# Edits to a minibinder against an SRPBCC family protein

The target was an SRPBCC family protein from Chloroflexota.

Target sequence: MVKPIVFACRQVIAKPAEEICAEIADTARWSEFNGYGILPGIASAAYETRSDSMVGSRIRVRNRDGSGHVEEIYAWEAGQQVAMKLYEFTPPLSRLADHFTEEWAFAADPRGTLVTRRFQMFARRPLTRLPLWGISQLFRRAVARHLAEMAAAANGR

Starting binder: MMKLKLEFYDKDGKKLGILLIEDEKDIDFFMNEFSIKLSDFKETLKENGKKKKATVDVEDEEYEVEVEVELDDNEITIKIYFLED

Here is the predicted structure of the unmutated complex.
Amino acid sequence: MVKPIVFACRQVIAKPAEEICAEIADTARWSEFNGYGILPGIASAAYETRSDSMVGSRIRVRNRDGSGHVEEIYAWEAGQQVAMKLYEFTPPLSRLADHFTEEWAFAADPRGTLVTRRFQMFARRPLTRLPLWGISQLFRRAVARHLAEMAAAANGR
Amino acid sequence: MMKLKLEFYDKDGKKLGILLIEDEKDIDFFMNEFSIKLSDFKETLKENGKKKKATVDVEDEEYEVEVEVELDDNEITIKIYFLED
């Protein structure tokens, strides 16, 4: 097994962690992810399945370029941790990646909540790890952008 | 306006993917990363359009590849051909 490509982005957001978790659960808000460079933002997202505990919920994502994937929640500890598996990618990403994991962690901060988003990106094949690494650098920028925009919106209140 | 294009090919010459980078800071980042990751990258840059054998290191895993750099007026293309699956 080839080890995953890993990155994390951190941002203090002037909101309680519970409010941030509620925004994650609200798929109408997912179109606020704007992408970066050639990486698309989200056009829409909807639950295919939603469980009472959130764990096992599946969210179908359609990106602005017509690509898509599913996000399945595998951990939900309100105000502490939310974790998702990203899979069922459309081409061309499906040829490069098997799946990603995304973990949100929340810690108290004097100015609000310190949010950490950590990704693991698992290549489809050993040789696709290099192009996936290139994608990861752009994806890290997209995630950082989204966090910065969340922080800016929180401050504008 | 400078662009960087990264093209990846499998052993049969099938295109695995293309990344286009247009932001100047991102281009600088990728060029620096390839100077570290690819053996003889500086020499490959000097030989515009010539395919050369190299190794690439991706987070402690090394791959044997062929690399070709094409330089046009406003575009740098780095083509990476994997030699094995």

All structures and binding outcomes below were predicted computationally rather than measured.

## Trial 1

Glu59 to Gln with Glu70 to Ser was judged a loss for predicted binding. Loop residue 59 kept its backbone hydrogen bond to target Lys3 but traded a salt bridge with target Arg129 for packing against target Ile5 and a hydrogen bond to the target Val6 backbone. Binder Val58 also stopped packing against that arginine, suggesting a poor exchange. Strand residue 70 made no lasting contact in either form.

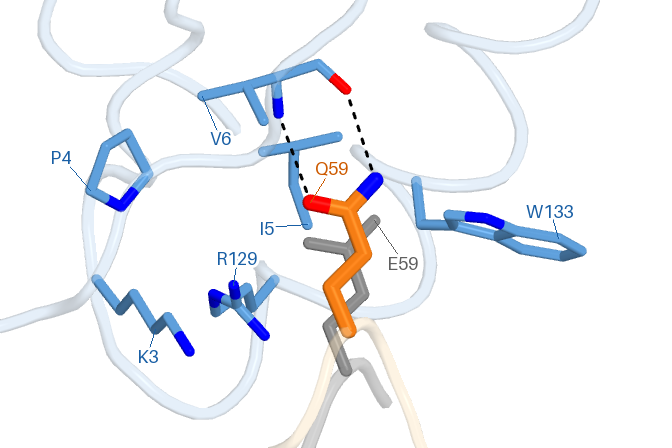
Glu59 to Gln (old side chain gray, new orange), with target residues including Lys3, Ile5, Val6 and Arg129 in blue. Here and below, any dashes link polar atoms that lie close in one sampled model; only those that persist from model to model count as bonds in the text.

## Trial 2

Grafting Glu61 to Arg and Glu84 to Lys onto the incumbent greatly loosened its predicted grip. Strand residue Glu61 had only grazed target Lys3, and loop residue Glu84 target Leu127. The variant could not be placed reliably; added positive charge may have suited this lysine- and arginine-bearing surface poorly.

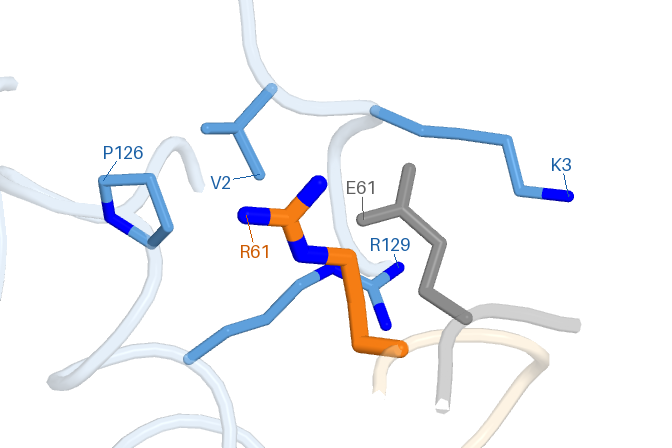
Glu61 to Arg, with target Lys3, Pro126 and Arg129.

## Trial 3

The variant with Leu19 to Ala and Asp23 to Met looked like a large step backward in predicted binding. No dependable complex emerged. Strand residue Leu19 had rested against target Ile38, Gly134 and Ile135, a nonpolar patch that alanine may be too short to cover. Loop residue Asp23 had only brushed target Tyr36.

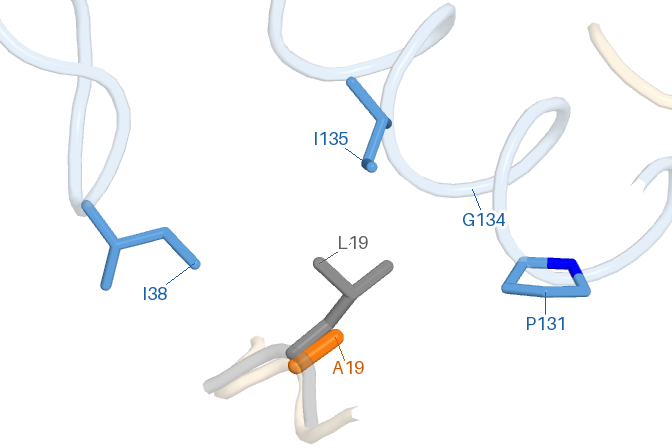
Leu19 to Ala, laid onto the incumbent's pose, with target Ile38, Gly134 and Ile135.

## Trial 4

For Leu20 to Thr, Met31 to Leu and Glu59 to Ser, the prediction was much weaker binding than the incumbent's. Strand residue Leu20 had skimmed target Ile38, helix residue Met31 had no stable contact, and Glu59 had engaged target Lys3 and Arg129. With the variant's placement uncertain, the cause remained unresolved.

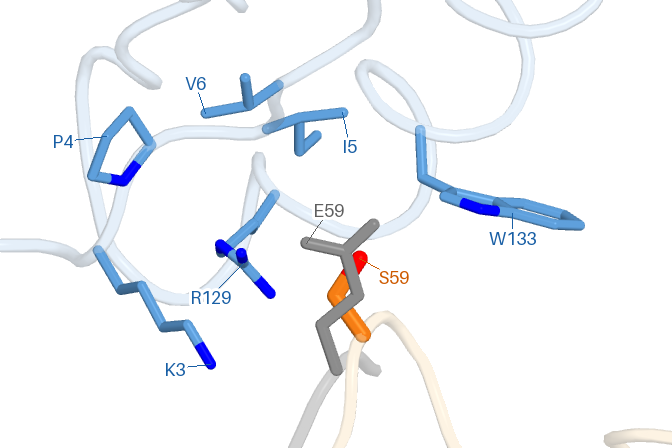
Glu59 to Ser, with target Lys3, Ile5 and Arg129.

## Trial 5

What Leu19 to Phe, Asp26 to Val and Glu61 to Pro produced was far weaker predicted binding. The binding mode became uncertain. Helix residue Asp26 had formed a hydrogen bond with target Tyr36 and a salt bridge with target Arg141, which a valine side chain cannot make. Phenylalanine might also have crowded the patch at target Gly134, and proline might have distorted its strand.

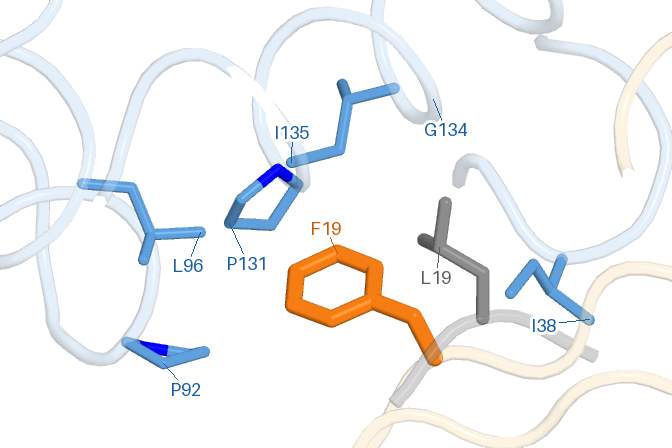
Leu19 to Phe, with target Ile38, Gly134 and Ile135.

## Trial 6

Phe8 to Leu with Ile18 to Thr counted as a heavy loss for modelled binding. Both were strand edits. Leu8 still met target Leu130 and Pro131, but residue 18 lost its faint contact with target Ile38, and binder Leu19 no longer packed against target Ile135. The aromatic ring may have filled this surface better, although neither edit was tested alone.

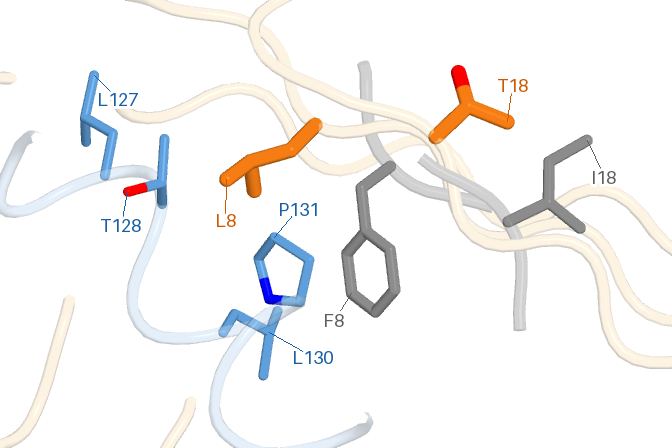
Phe8 to Leu and Ile18 to Thr, with target Leu127, Leu130 and Pro131.

## Trial 7

Adding Val56 to Ile and Glu84 to Leu to the incumbent weakened its computed hold. Strand residue 56 still lay against target Leu130, and residue 84 still grazed target Leu127. Binder Val58 and Tyr63, however, lost their packing with target Arg129 and Pro126, respectively, suggesting a local shift in fit.

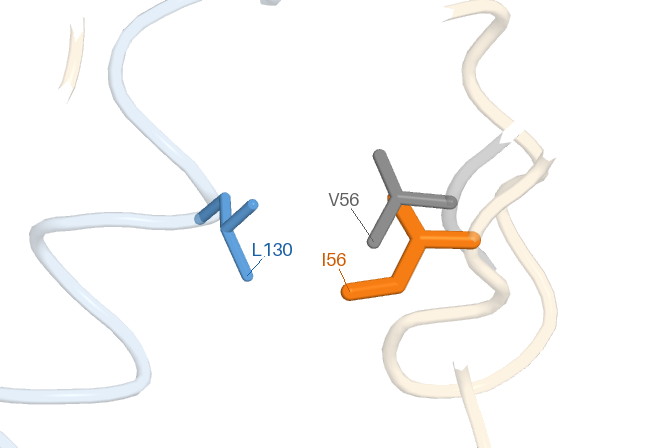
Val56 to Ile, with target Leu130.

## Trial 8

The variant carrying Glu59 to Gln and Asp85 to Glu appeared to be a setback for predicted binding. Gln59 repeated the exchange seen in trial 1. Terminal Asp85 had formed a salt bridge with target Arg125 and leaned on target Leu127, whereas the longer glutamate only brushed target Pro126 and Leu127. Binder Val58 and Tyr63 lost the same packing as in trial 7.

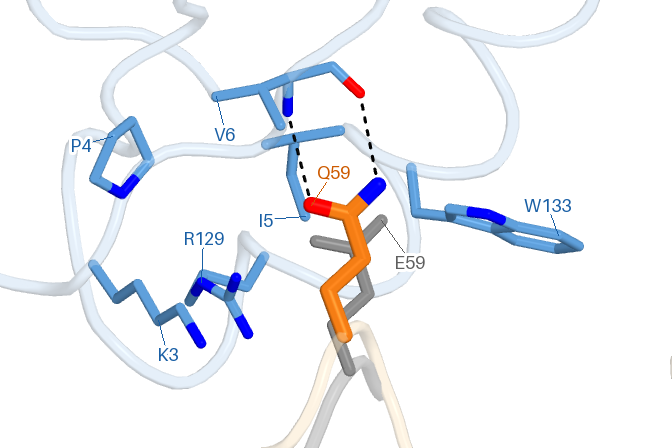
Glu59 to Gln, with target Lys3, Ile5, Val6 and Arg129.

## Trial 9

With Asp23 to Trp and Glu84 to Ile, computed binding fell far below the incumbent's. Neither hydrophobic side chain gained a foothold: Trp23 lost the light contact with target Tyr36, and Ile84 scarcely reached target Leu127. Binder Asp26 and Val58 also lost packing with target Arg141 and Arg129, respectively, which may have contributed.

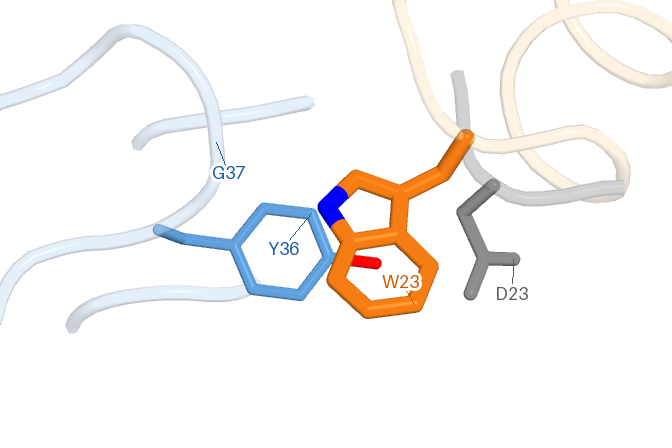
Asp23 to Trp, with target Tyr36 and Gly37.

## Trial 10

Together, Leu19 to Ile, Lys37 to Ser and Glu59 to Arg produced much weaker modelled binding. No trustworthy pose was found. Isoleucine preserved the nonpolar character at position 19, but serine removed the long helix side chain that had lain against target Trp133. Arg59 may also have been repelled by target Arg129, the glutamate's former partner.

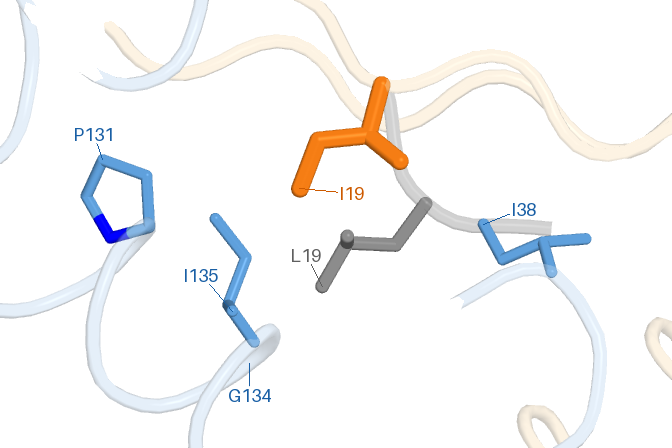
Leu19 to Ile, with target Ile38, Gly134 and Ile135.

## Trial 11

Leu16 to Val with Phe30 to Glu was judged a major loss for predicted affinity. The complex was left poorly defined. Helix residue Phe30 had covered target Trp133, Gly134 and Gln137, where burying a carboxylate would probably be costly. Shortening strand residue Leu16 may also have compromised its contact with target Leu127.

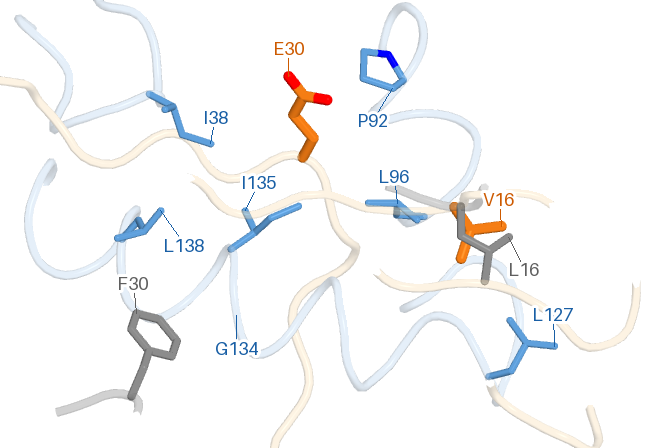
Phe30 to Glu and Leu16 to Val, laid onto the incumbent's pose, with target Leu127, Gly134 and Leu138.

## Trial 12

Introducing Phe8 to Tyr and Glu59 to Asp sharply loosened the incumbent's predicted grip. Although both edits were conservative, the binder could not be positioned with confidence. A hydroxyl may have been unwelcome beside nonpolar target Leu130 and Pro131, or the shorter acid may have fitted poorly near target Lys3 and Arg129.

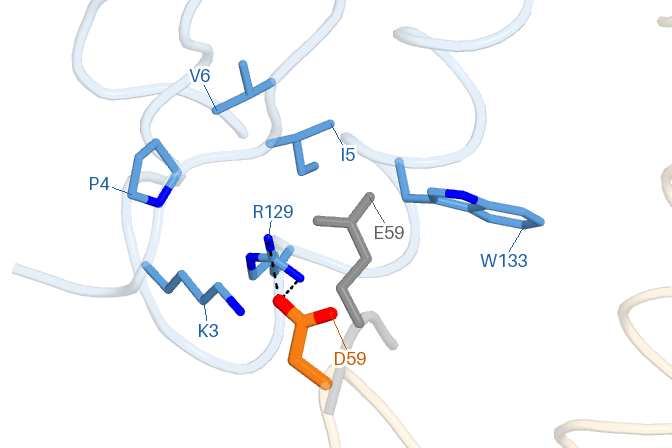
Glu59 to Asp, with target Lys3, Ile5 and Arg129.

## Trial 13

The variant with Leu19 to Tyr and Glu84 to Phe looked far worse in modelled binding. Its orientation was unresolved. Since residue 84 had been peripheral, a plausible cause was the bulky ring facing target Ile38, Gly134 and Ile135. This agreed with trial 5, though neither trial isolated position 19.

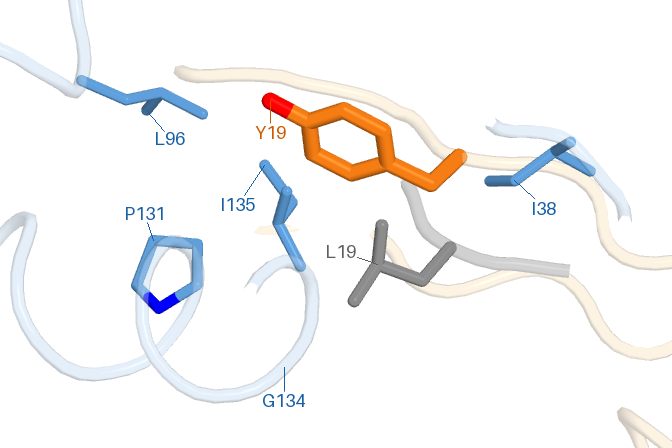
Leu19 to Tyr, with target Ile38, Gly134 and Ile135.

## Trial 14

For Phe8 to Val, Phe29 to His and Glu84 to Gln, predicted binding was greatly weakened relative to the incumbent. No reliable arrangement emerged. Phe8 had covered target Leu130 and Pro131, and helix residue Phe29 target Trp133 and Gln137. Losing nonpolar surface at these sites probably mattered more than neutralizing peripheral Glu84.

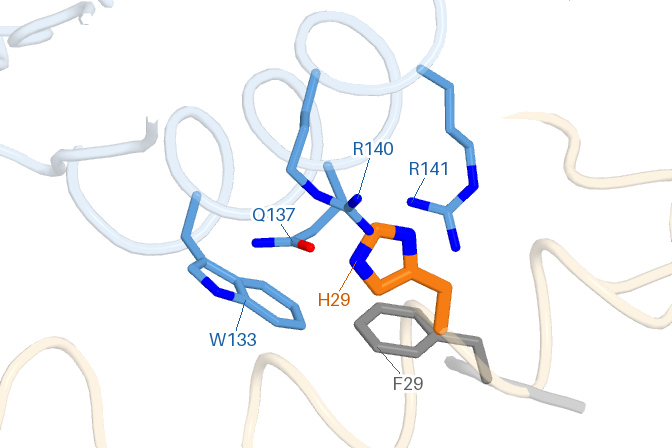
Phe29 to His, laid onto the incumbent's pose, with target Trp133 and Gln137.

## Trial 15

What Ile18 to Thr and Glu33 to Gln produced was tighter predicted binding, and both edits were carried forward. Helix residue 33 lost its charge but stayed against target Trp133, while Thr18 gave up a marginal contact with target Ile38. Binder Glu59 lost its salt bridge to target Arg129, so that pairing appeared dispensable. A neutral amide may suit the tryptophan ring better, but the contacts did not explain the gain.

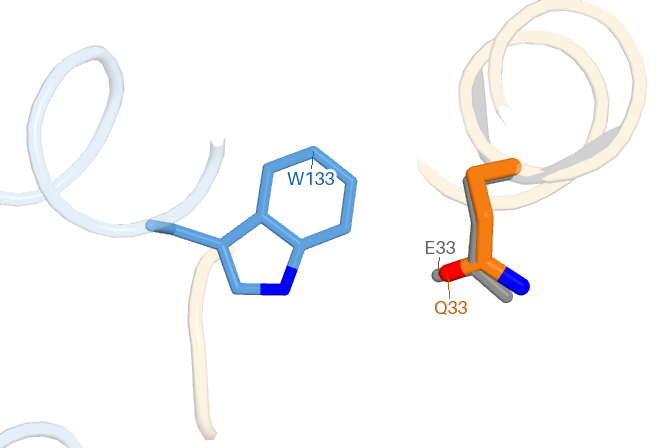
Glu33 to Gln, with target Trp133.

## Trial 16

Asp23 to Lys with Glu59 to Gln counted as a large loss in predicted binding against the new incumbent. Both positions had made only glancing contacts. Lys23 now rested on target Tyr36, and Gln59 engaged target Ile5 and the target Val6 backbone. These gains were apparently outweighed as binder Asp26 lost packing with target Arg141, and binder Val58 with target Arg129 and Leu130.

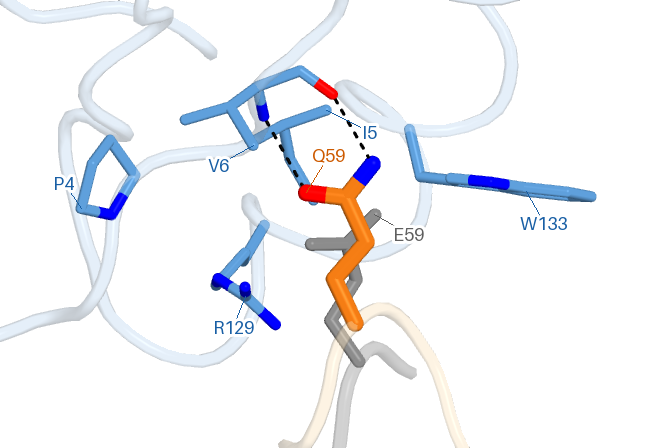
Glu59 to Gln, with target Ile5, Val6 and Arg129.

## Trial 17

Grafting Leu19 to Ile, Asp60 to Glu and Ile80 to Phe onto the incumbent improved its predicted grip, and all three were kept. The incumbent's Leu19 had packed against target Gly134 and Ile135; Ile19 reached target Ile38 as well. Strand residue 80 stayed on target Leu130 with a larger side chain, while loop residue 60 exchanged its salt bridge with target Lys3 for a faint touch. Binder Phe34 gained contact with target Trp133, and binder Tyr63 gained packing and a hydrogen bond with target Arg129. Better packing plausibly drove the gain, but no single edit could be credited.

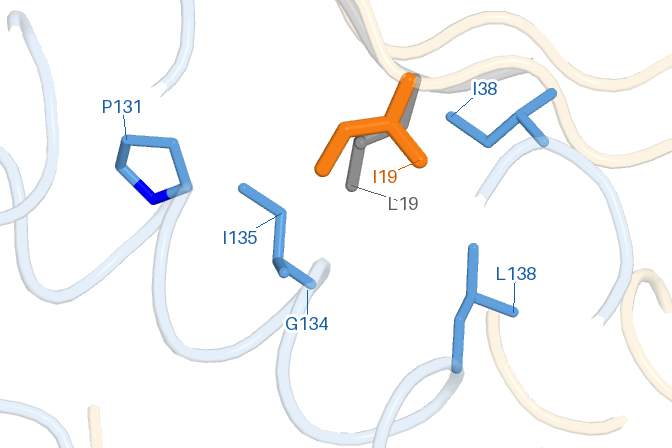
Leu19 to Ile, with target Ile38, Gly134, Ile135 and Leu138.

## Final design and target preferences

The best design came from trial 17 and carried Ile18 to Thr, Leu19 to Ile, Glu33 to Gln, Asp60 to Glu and Ile80 to Phe. It was predicted to bind better than the starting binder, through a confidently modelled interface.

Final binder: MMKLKLEFYDKDGKKLGTILIEDEKDIDFFMNQFSIKLSDFKETLKENGKKKKATVDVEEEEYEVEVEVELDDNEITIKFYFLED

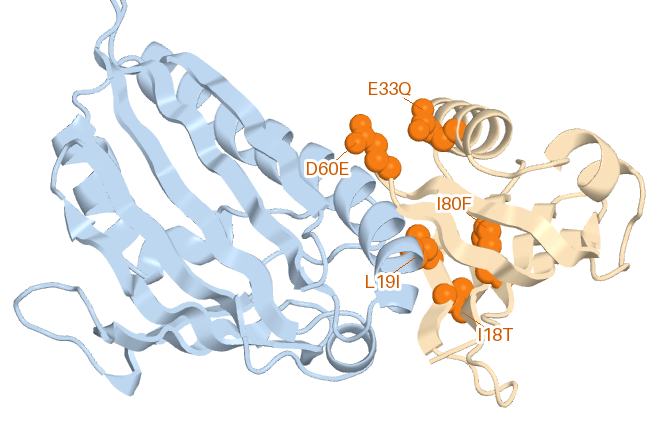
The final complex, with the target pale blue, the binder pale orange and side chains differing from the start as orange spheres.

The predictions favored broad nonpolar coverage of the target's helical surface. Binder Phe8, Val56, Val58, Phe80 and Phe82 surrounded target Leu130, while binder Phe30, Gln33, Phe34 and Lys37 gathered around target Trp133 and binder Phe29 met target Gln137. Beside target Gly134 and Ile135, binder position 19 was best served by a medium-sized aliphatic side chain.

Among polar contacts, the favored design retained an acid at binder position 26 for target Tyr36 and Arg141. It held target Arg129 through the binder's Val58 backbone, a Glu61 salt bridge and a Tyr63 hydrogen bond.

The predictions disfavored variants that replaced binder Phe8, Phe29 or Phe30, put alanine or an aromatic ring at position 19, turned acidic residues basic, or disrupted Val58 packing against target Arg129. Every variant replacing binder Glu59 or Glu84 also fared worse. Because edits always came in groups, these preferences remain inferences about individual positions.